# An antibody against a DUF2922 protein, mutation by mutation

A phenylalanine, set in a loop between a leucine and a lysine, marks this site on the DUF2922 domain-containing protein of Lacticaseibacillus nasuensis. The site also takes in a helix and a strand. The binder is an antibody Fv. All structures and binding outcomes here are computed, not measured.

Target sequence: MQTLQLIFTDTNGGRRVLSLARAEAPDADVIRQAMQAIADTKLFKKDDNVIYATPVAANGVVTETHALYLA

Starting antibody: VH: QVQLVQSGAEVKKPGASVKVSCKASGYTFTRYTMHWVRQAPGQGLEWMGTIITNINAANYAQKFQGRVSMTRDTSTSTVYMELSSLRYEDTAVYYCARDRPSDGGGSNVGFGFGMDYWGQGTLVTVSS VL: QSVLTQPASVSGSPGQSITISCTGTSSDGGDFNYFSWYQQHPGKAPKLMIYETSKRPSGVSSRFSGSKSGNTASLTISGLQAEDEADYYCFSHADMEYMVFGGGTKLTVL

A model of the two together, with the target as the first chain:
């Protein structure tokens, strides 16, 4: 897992994604606690819209490169 | 008492990598995020990134994307910052700094964006 | 890109009040809603003076106060003393990915 995507709903109902580097595959409860802590701060705003307002989901993302030719 | 104790000074050649450690004590390690901040000689403070210690996940300043890695070891309460492909411009004092929790967001994970405790700093010198 | 702009220097006489400004600008239009301020004496690590724009940590003199209007934060030091001579940095964020320090302000006490 190379990227942990934390998905929130902003206060206007829009979908917001926070992507973090070098994430382990942590337990779902630990992820939910971290997302709730981010949401509870209300420190991330754009035009009075709280960006990371309501936790929705978290995804682990892996990108693989398969070499098909090497000189 | 809260303490952040960093590893000792390093001298590196251009193109090498450096890994600085920051050992935390006196508080619940996974309840606080940790920032890395550097200061080149005679220059201002530069934010490098933040690690969320309970999930071992980090966001990096765009300037350092691709050459910085921030990790932690909960068994030793230690945070690490590794900077690769070193350049002369990377000569600086590197600090770890704990982020205090927001007053309005509960106290279980710190995201208050006030760096309340700082390590002593680690001088990294990049020279040929 | 987010930038916090501070004056390079300010000066004042003992007993006076001074104000250091910090103005945030962002190419993606984000707001700077919360600021912290740090004092740094030569050879030492920075010290947190103000968090959440206007709050003082325990042990910081009430002579230090913070405020903001829009994207501009202000640190005010009243009853200026010789030991206040230091560099001062603001810190803020427009989003989780763009946390940034201001360029710093050298305060000289004359």
């Amino acid at each position: 897992m190379q990227t942990l995507q934390l998905i929130f709903t902003d206060t206007n109902g829009g979908r917001r994604v926070l992507s973090l580097a070098r994430a382990e595959a942590p337990d779902a409860d630990v992820i939910r606690q971290a997302m709730q802590a981010i949401a509870d701060t209300k420190l991330f705003k754009k035009d009075d819209n709280v960006i990371y307002a309501t936790p929705v989901a978290a995804n682990g993302v892996v990108t693989e490169t398969h070499a098909l030719y090497l000189a | 008492q809260v303490q952040l104790v960093q590893s000792g000074a390093e001298v590196k050649k251009p193109g090498a990598s450096v890994k600085v450690s920051c050992k935390a004590s006196g508080y619940t390690f996974t309840r606080y995020t940790m920032h890395w901040v550097r200061q080149a000689p005679g220059q201002g403070l530069e934010w490098m990134g933040t690690i969320i210690t309970n999930i071992n996940a980090a966001n990096y300043a765009q300037k350092f994307q691709g050459r910085v890695s921030m990790t932690r070891d909960t068994s030793t309460s230690t945070v690490y910052m590794e900077l690769s492909s070193l350049r002369y411009e990377d000569t600086a004092v590197y600090y770890c700094a704990r982020d205090r929790p927001s007053d309005g967001g509960g106290s279980n994970v710190g995201f208050g964006f006030g760096m309340d405790y700082w390590g002593q700093g680690t001088l990294v010198t990049v020279s040929s | 890109q987010s930038v916090l702009t501070q004056p390079a220097s300010v000066s004042g006489s003992p007993g006076q009040s001074i104000t250091i400004s910090c103005t945030g600008t962002s190419s993606d239009g984000g707001d700077f809603n919360y600021f912290s301020w740090y004092q740094q004496h030569p050879g030492k690590a920075p010290k947190l003076m103000i968090y959440e724009t206007s709050k003082r940590p325990s042990g910081v003199s009430s002579r230090f106060s913070g405020s903001k209007s829009g994207n501009t934060a202000s640190l005010t030091i009243s009853g200026l003393q010789a030991e206040d001579e230091a560099d001062y940095y603001c810190f803020s964020h427009a989003d989780m990915e763009y946390m940034v320090f201001g360029g710093g302000t050298k305060l000289t006490v004359l």

Numbering runs sequentially along each chain. Antibody residues are marked heavy or light, and all others belong to the target. Each mutant is made from, and compared with, the baseline: the best design so far.

## The Leu43 loop and its edges

What does lysine in place of light Asp31 do? Predicted affinity is about the same. The CDR-L1 aspartate hydrogen-bonds to the backbone of Asp47 but sits near its negative charge, whereas lysine only grazes it. Losing a bond and a repulsion together may even out.

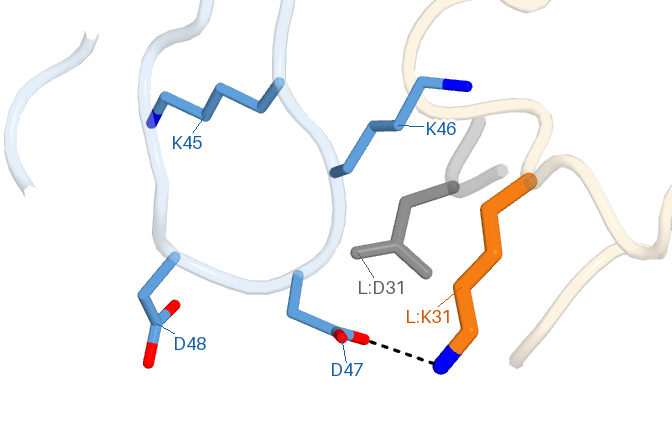
Lysine (orange) in place of light Asp31 (gray), with target Lys45, Lys46, Asp47 and Asp48 in blue. Here and below, any dashes link polar atoms that lie close in one sampled model; a bond that most other predictions lack is treated as absent in the text.

How about histidine in place of light Asn33, with phenylalanine in place of light Met96? The predicted effect is neutral. Histidine brings CDR-L1 more firmly against Lys45. In CDR-L3, phenylalanine keeps methionine's contacts with Phe44 and Tyr52, trading Leu18 for Lys45 and Ile51 without apparent profit.

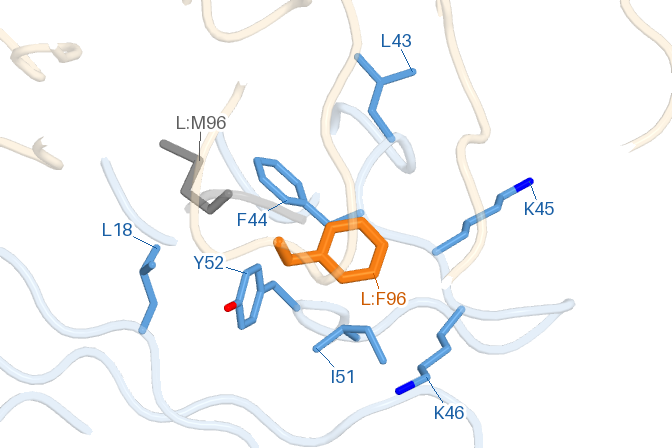
Phenylalanine in place of light Met96, among target Leu18, Phe44, Lys45, Ile51 and Tyr52.

What follows from arginine in place of heavy Gly105 and leucine in place of light Tyr34? Predicted binding hardly changes. The CDR-H3 glycine only skims the helix, while arginine rests on Thr41 and Leu43 and hydrogen-bonds to the Thr41 backbone. Leucine preserves CDR-L1's contact with Leu43. Added contacts do not guarantee a gain.

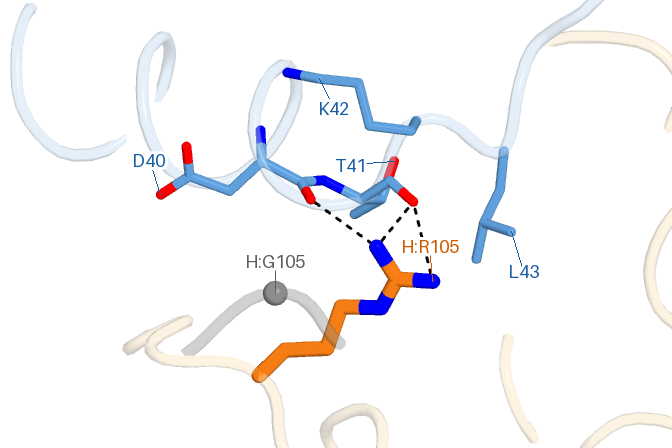
Arginine in place of heavy Gly105, beside target Asp40, Thr41, Lys42 and Leu43.

## The patch around Val30

How does threonine in place of heavy Ile55 fare? Predicted affinity is far lower. This CDR-H2 isoleucine nestles among Pro26, Val30, Ile31 and Ala34, of which threonine retains only Val30. A smaller side chain bearing a hydroxyl probably covers this nonpolar patch poorly.

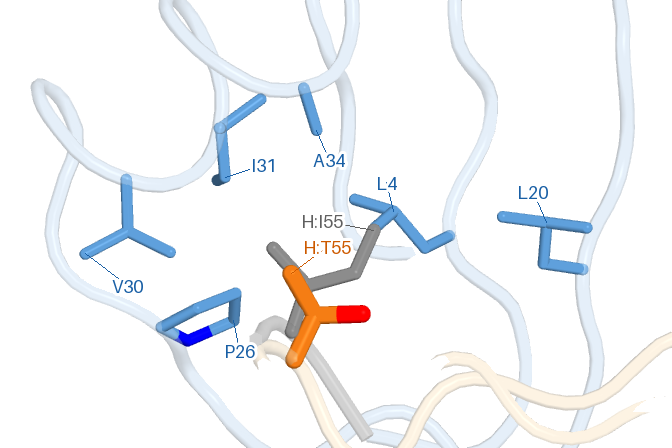
Threonine in place of heavy Ile55, with target Pro26, Val30, Ile31 and Ala34.

And lysine in place of heavy Ile55? The mutation is predicted to impair binding severely. The mutant cannot be placed reliably on the target, so its contacts are unknown. A likely cause is the cost of burying a charge where isoleucine meets hydrocarbon.

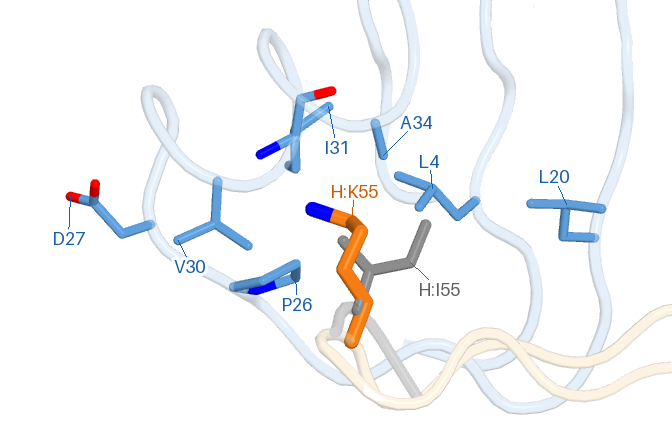
Lysine in place of heavy Ile55, laid onto the baseline's pose near target Pro26, Val30, Ile31 and Ala34.

## Between the strand and the Leu43 loop

What comes of alanine in place of heavy Asn56 plus arginine in place of light Tyr34? Predicted affinity holds level. Both the old and the new CDR-H2 side chain merely brush the stretch from Ala21 to Glu24. Arginine lies against Leu43, as tyrosine does, and adds a hydrogen bond to the Thr41 backbone, with no net benefit for the pair.

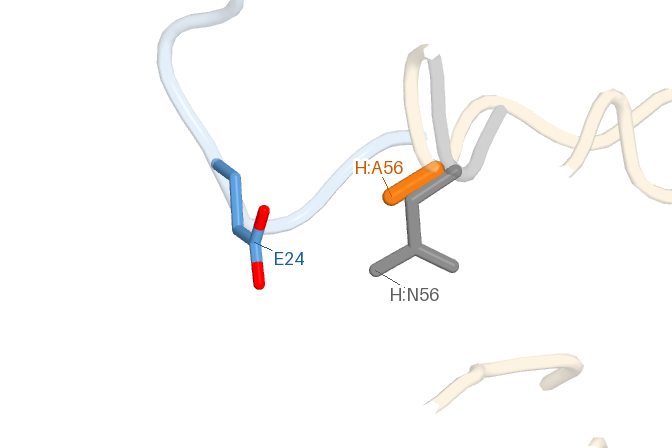
Alanine in place of heavy Asn56, near target Glu24.

What about tyrosine in place of heavy Phe113? No real change in binding is predicted. The CDR-H3 ring stays on Leu43 and exchanges Phe44 for Thr41, which suggests there is room for the hydroxyl but little use for it.

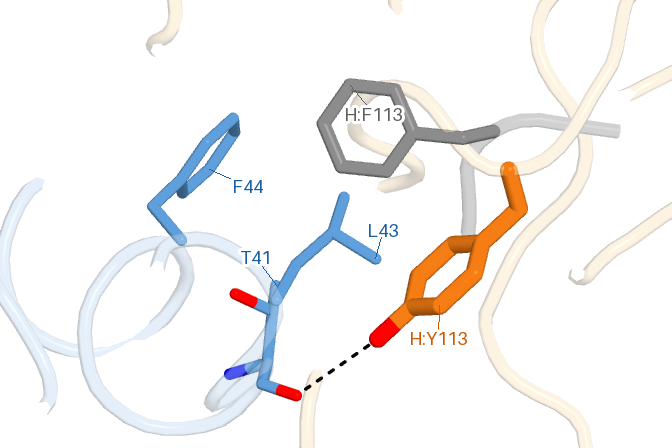
Tyrosine in place of heavy Phe113, with target Thr41, Leu43 and Phe44.

What happens with serine in place of light Asp31? The predicted effect is neutral. Serine makes only glancing contact with Lys45 and Asp47, giving up both the backbone hydrogen bond and the charge repulsion. With negative, positive and neutral side chains faring alike, this position seems permissive.

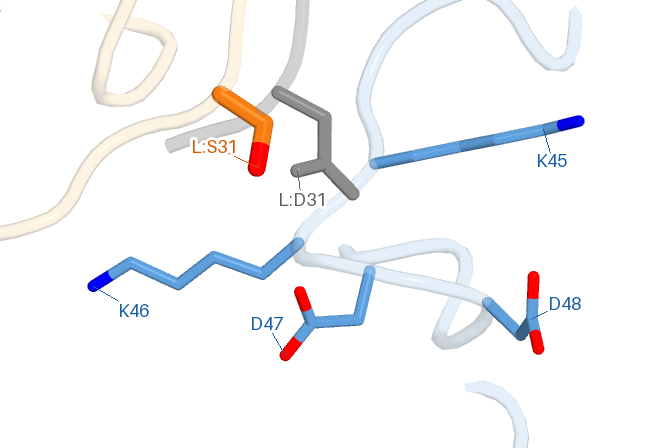
Serine in place of light Asp31, beside target Lys45, Lys46, Asp47 and Asp48.

How does the interface take valine in place of heavy Ala57? The predicted effect is strongly negative. Alanine in CDR-H2 sits directly against Leu20, and no dependable pose emerges for the valine mutant. The space may be too tight for a branched side chain, especially beside the backbone hydrogen bond between heavy Ala58 and target Ala21.

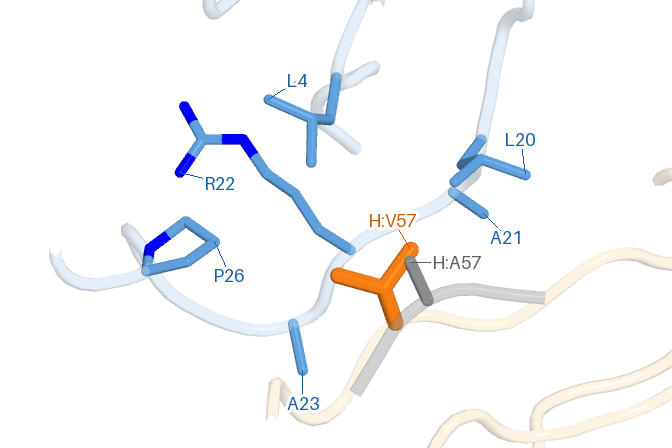
Valine in place of heavy Ala57, with target Leu20, Ala21, Arg22 and Pro26.

## Leu43, Phe44 and the adjoining helix

What does phenylalanine in place of light Tyr34 change? Predicted affinity is essentially unaltered, and the starting design remains the baseline. Either ring leans on Leu43, so the hydroxyl appears dispensable. Leucine and arginine keep the same contact in the earlier double mutants.

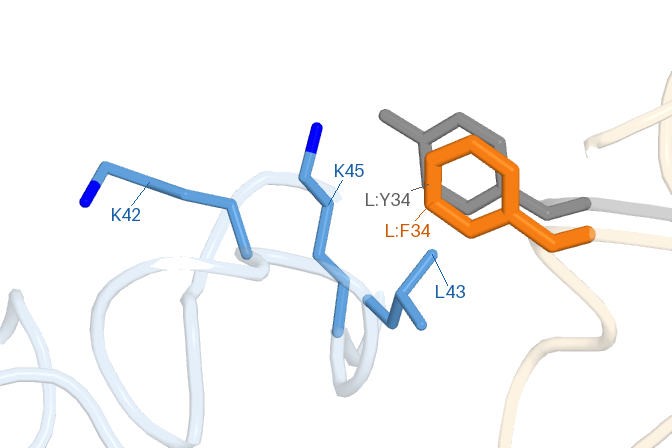
Phenylalanine in place of light Tyr34, near target Lys42, Leu43 and Lys45.

What results from valine in place of heavy Phe113 together with tyrosine in place of light His93? The pair is predicted to improve binding, and this mutant becomes the baseline. Valine keeps Phe44 but releases Leu43, while the CDR-L3 tyrosine covers both, as histidine does. Elsewhere, light Glu52 now meets Leu43, light Asp95 meets Tyr52, and heavy Ile52 meets Leu20. Shrinking one side chain may make room for the other, but neither mutation can be credited alone.

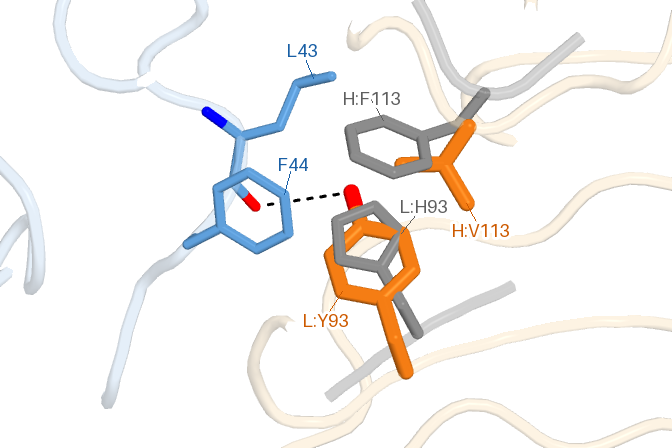
Tyrosine in place of light His93 and valine in place of heavy Phe113, with target Leu43 and Phe44.

On this baseline, what does leucine in place of heavy Phe111 do? Predicted affinity is higher, and the mutation is carried forward. The CDR-H3 phenylalanine lies on Ala37 and Ile38 in the helix, whereas leucine engages Phe44. Light Met96 also gains a hydrogen bond from its backbone to Tyr52. A smaller nonpolar side chain perhaps fits better where helix meets loop.

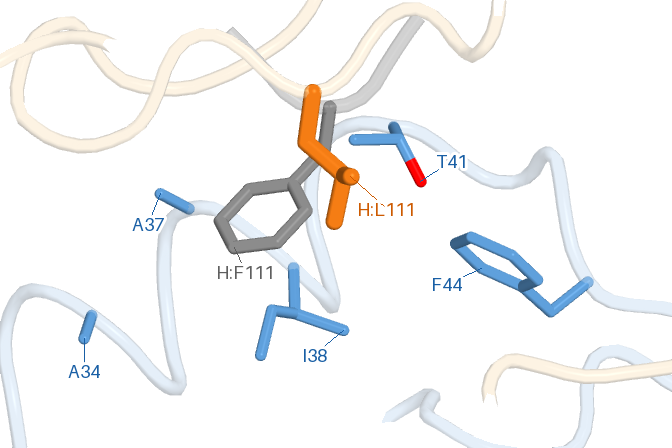
Leucine in place of heavy Phe111, among target Ala34, Ala37, Ile38, Thr41 and Phe44.

And leucine in place of light Ala94? The predicted effect is positive, so this mutation joins the baseline. Its own contacts do not explain why, since either CDR-L3 side chain scarcely reaches the target around Lys45. The benefit may be indirect: light Tyr93 gains a hydrogen bond to the Leu43 backbone and heavy Leu111 settles on Thr41, although light Tyr34 loses a hydrogen bond to Lys45 and light Asp95 leaves Tyr52.

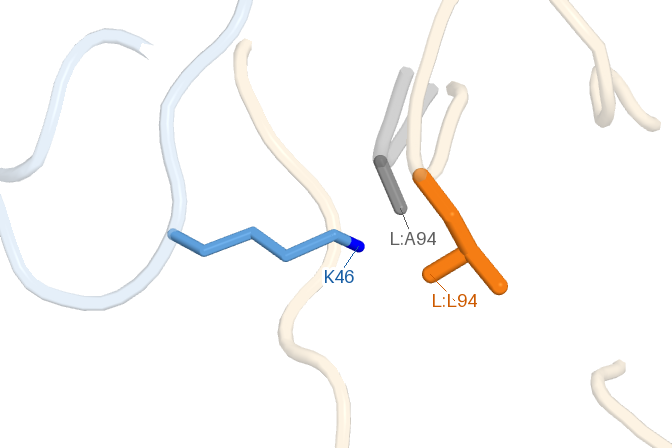
Leucine in place of light Ala94, near target Lys46.

## CDR-H3 along the helix

How does threonine in place of heavy Gly110 fare? It is predicted to impair binding. Neither residue holds a lasting contact with the target, but neighbouring heavy Leu111 comes away from Thr41. Glycine may permit a backbone shape that threonine resists.

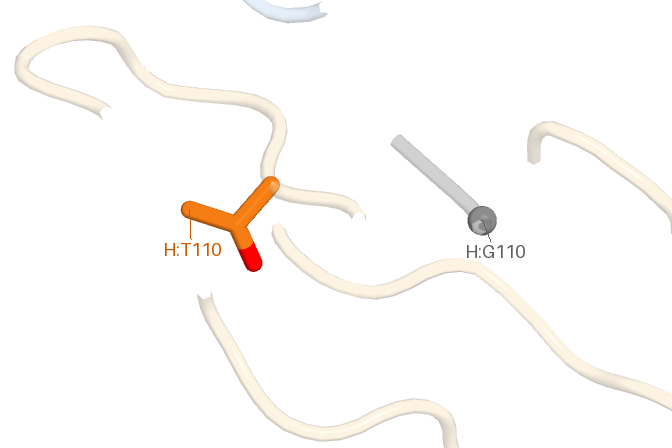
Threonine in place of heavy Gly110, with the baseline laid onto the mutant's pose and no target residue near enough to draw.

What about serine in place of heavy Leu111? Predicted affinity is lower. Leucine presses on Thr41, while serine only grazes Thr41, Leu43 and Phe44. Since leucine also outdoes phenylalanine, the position seems to suit a nonpolar side chain of middling size.

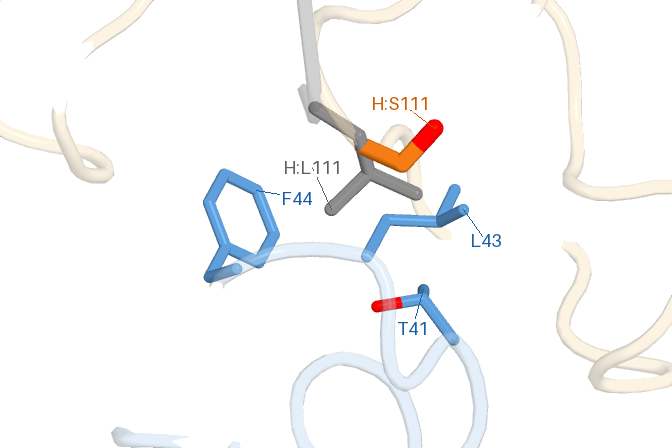
Serine in place of heavy Leu111, with target Thr41, Leu43 and Phe44.

What comes of threonine in place of heavy Ser107? Predicted binding is much the same, and the baseline stands. Serine brushes Ala37, and threonine finds no consistent partner, so probably little is at stake here.

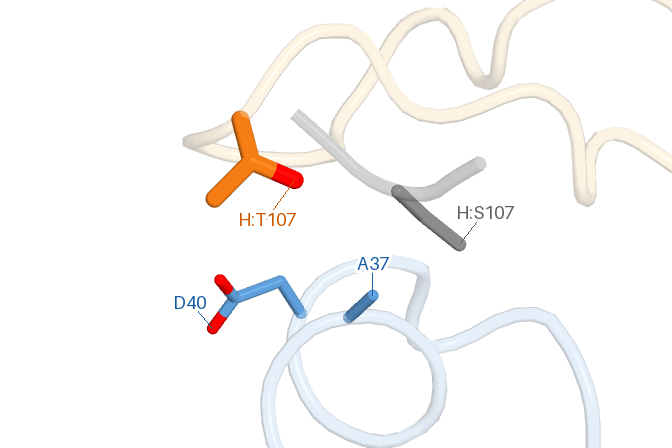
Threonine in place of heavy Ser107, near target Ala37 and Asp40, with the baseline laid onto the mutant's pose.

## CDR-L3 at the loop

What happens with aspartate in place of light Tyr93? Predicted affinity is much lower. Aspartate still touches Phe44 but loses both the packing against Leu43 and the hydrogen bond to its backbone. Light Glu52 parts from Leu43 too. A short, charged side chain is probably a poor match for this nonpolar pair.

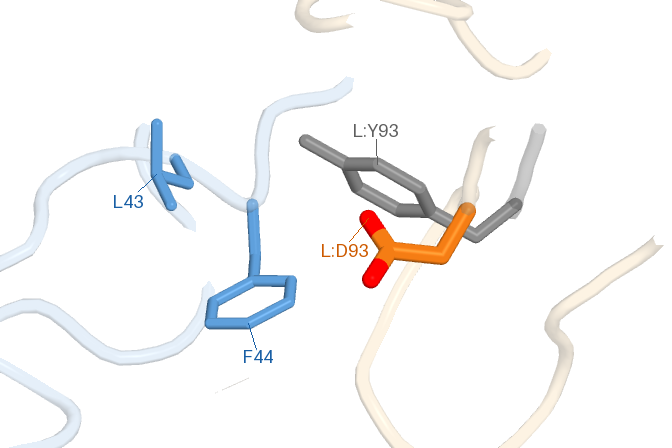
Aspartate in place of light Tyr93, beside target Leu43 and Phe44.

And leucine in place of light Tyr93? The predicted effect is again strongly negative. Leucine likewise keeps Phe44 and forfeits the hold on Leu43, while heavy Ser102 and heavy Leu111 slip off Thr41. Nonpolar character alone seems insufficient, and tyrosine's reach and hydrogen bonding probably matter as well.

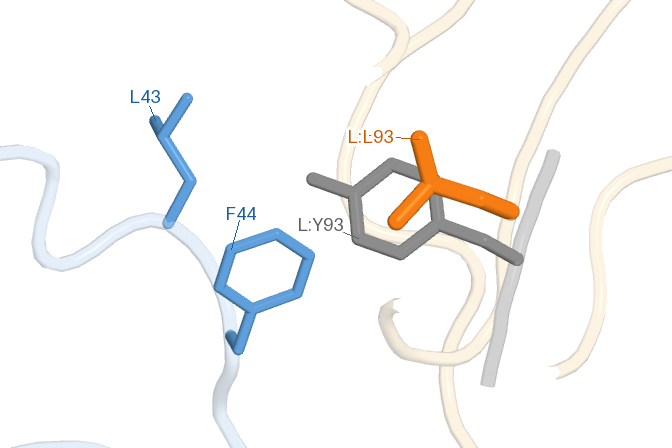
Leucine in place of light Tyr93, beside target Leu43 and Phe44.

## The whole interface

The best design carries leucine in place of heavy Phe111, valine in place of heavy Phe113, tyrosine in place of light His93 and leucine in place of light Ala94. Its predicted affinity is far higher than the starting antibody's, and its interface is modelled with confidence.

Final antibody: VH: QVQLVQSGAEVKKPGASVKVSCKASGYTFTRYTMHWVRQAPGQGLEWMGTIITNINAANYAQKFQGRVSMTRDTSTSTVYMELSSLRYEDTAVYYCARDRPSDGGGSNVGLGVGMDYWGQGTLVTVSS VL: QSVLTQPASVSGSPGQSITISCTGTSSDGGDFNYFSWYQQHPGKAPKLMIYETSKRPSGVSSRFSGSKSGNTASLTISGLQAEDEADYYCFSYLDMEYMVFGGGTKLTVL

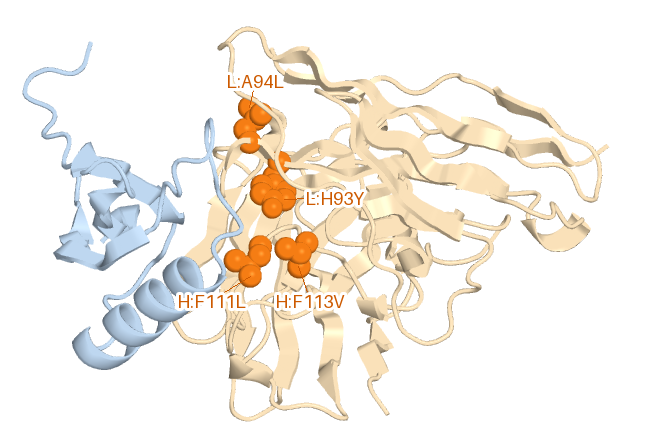
The final complex, with the target pale blue, the antibody pale orange and the mutated side chains as orange spheres.

At Leu43 and Phe44, the predictions favor tyrosine at light 93, which covers both side chains and hydrogen-bonds to the loop's backbone, accompanied by valine at heavy 113 and leucine at light 94. Near Thr41 they favor a medium nonpolar side chain at heavy 111, preceded by glycine. In CDR-H2 they favor isoleucine at heavy 55 on the Val30 patch and a small alanine at heavy 57 against Leu20.

They argue against polar or charged residues at heavy 55, added bulk at heavy 57 or 110, serine at heavy 111, and aspartate or leucine at light 93. Light 31, light 34 and heavy 107 tolerate the mutations tried, but with no predicted gain.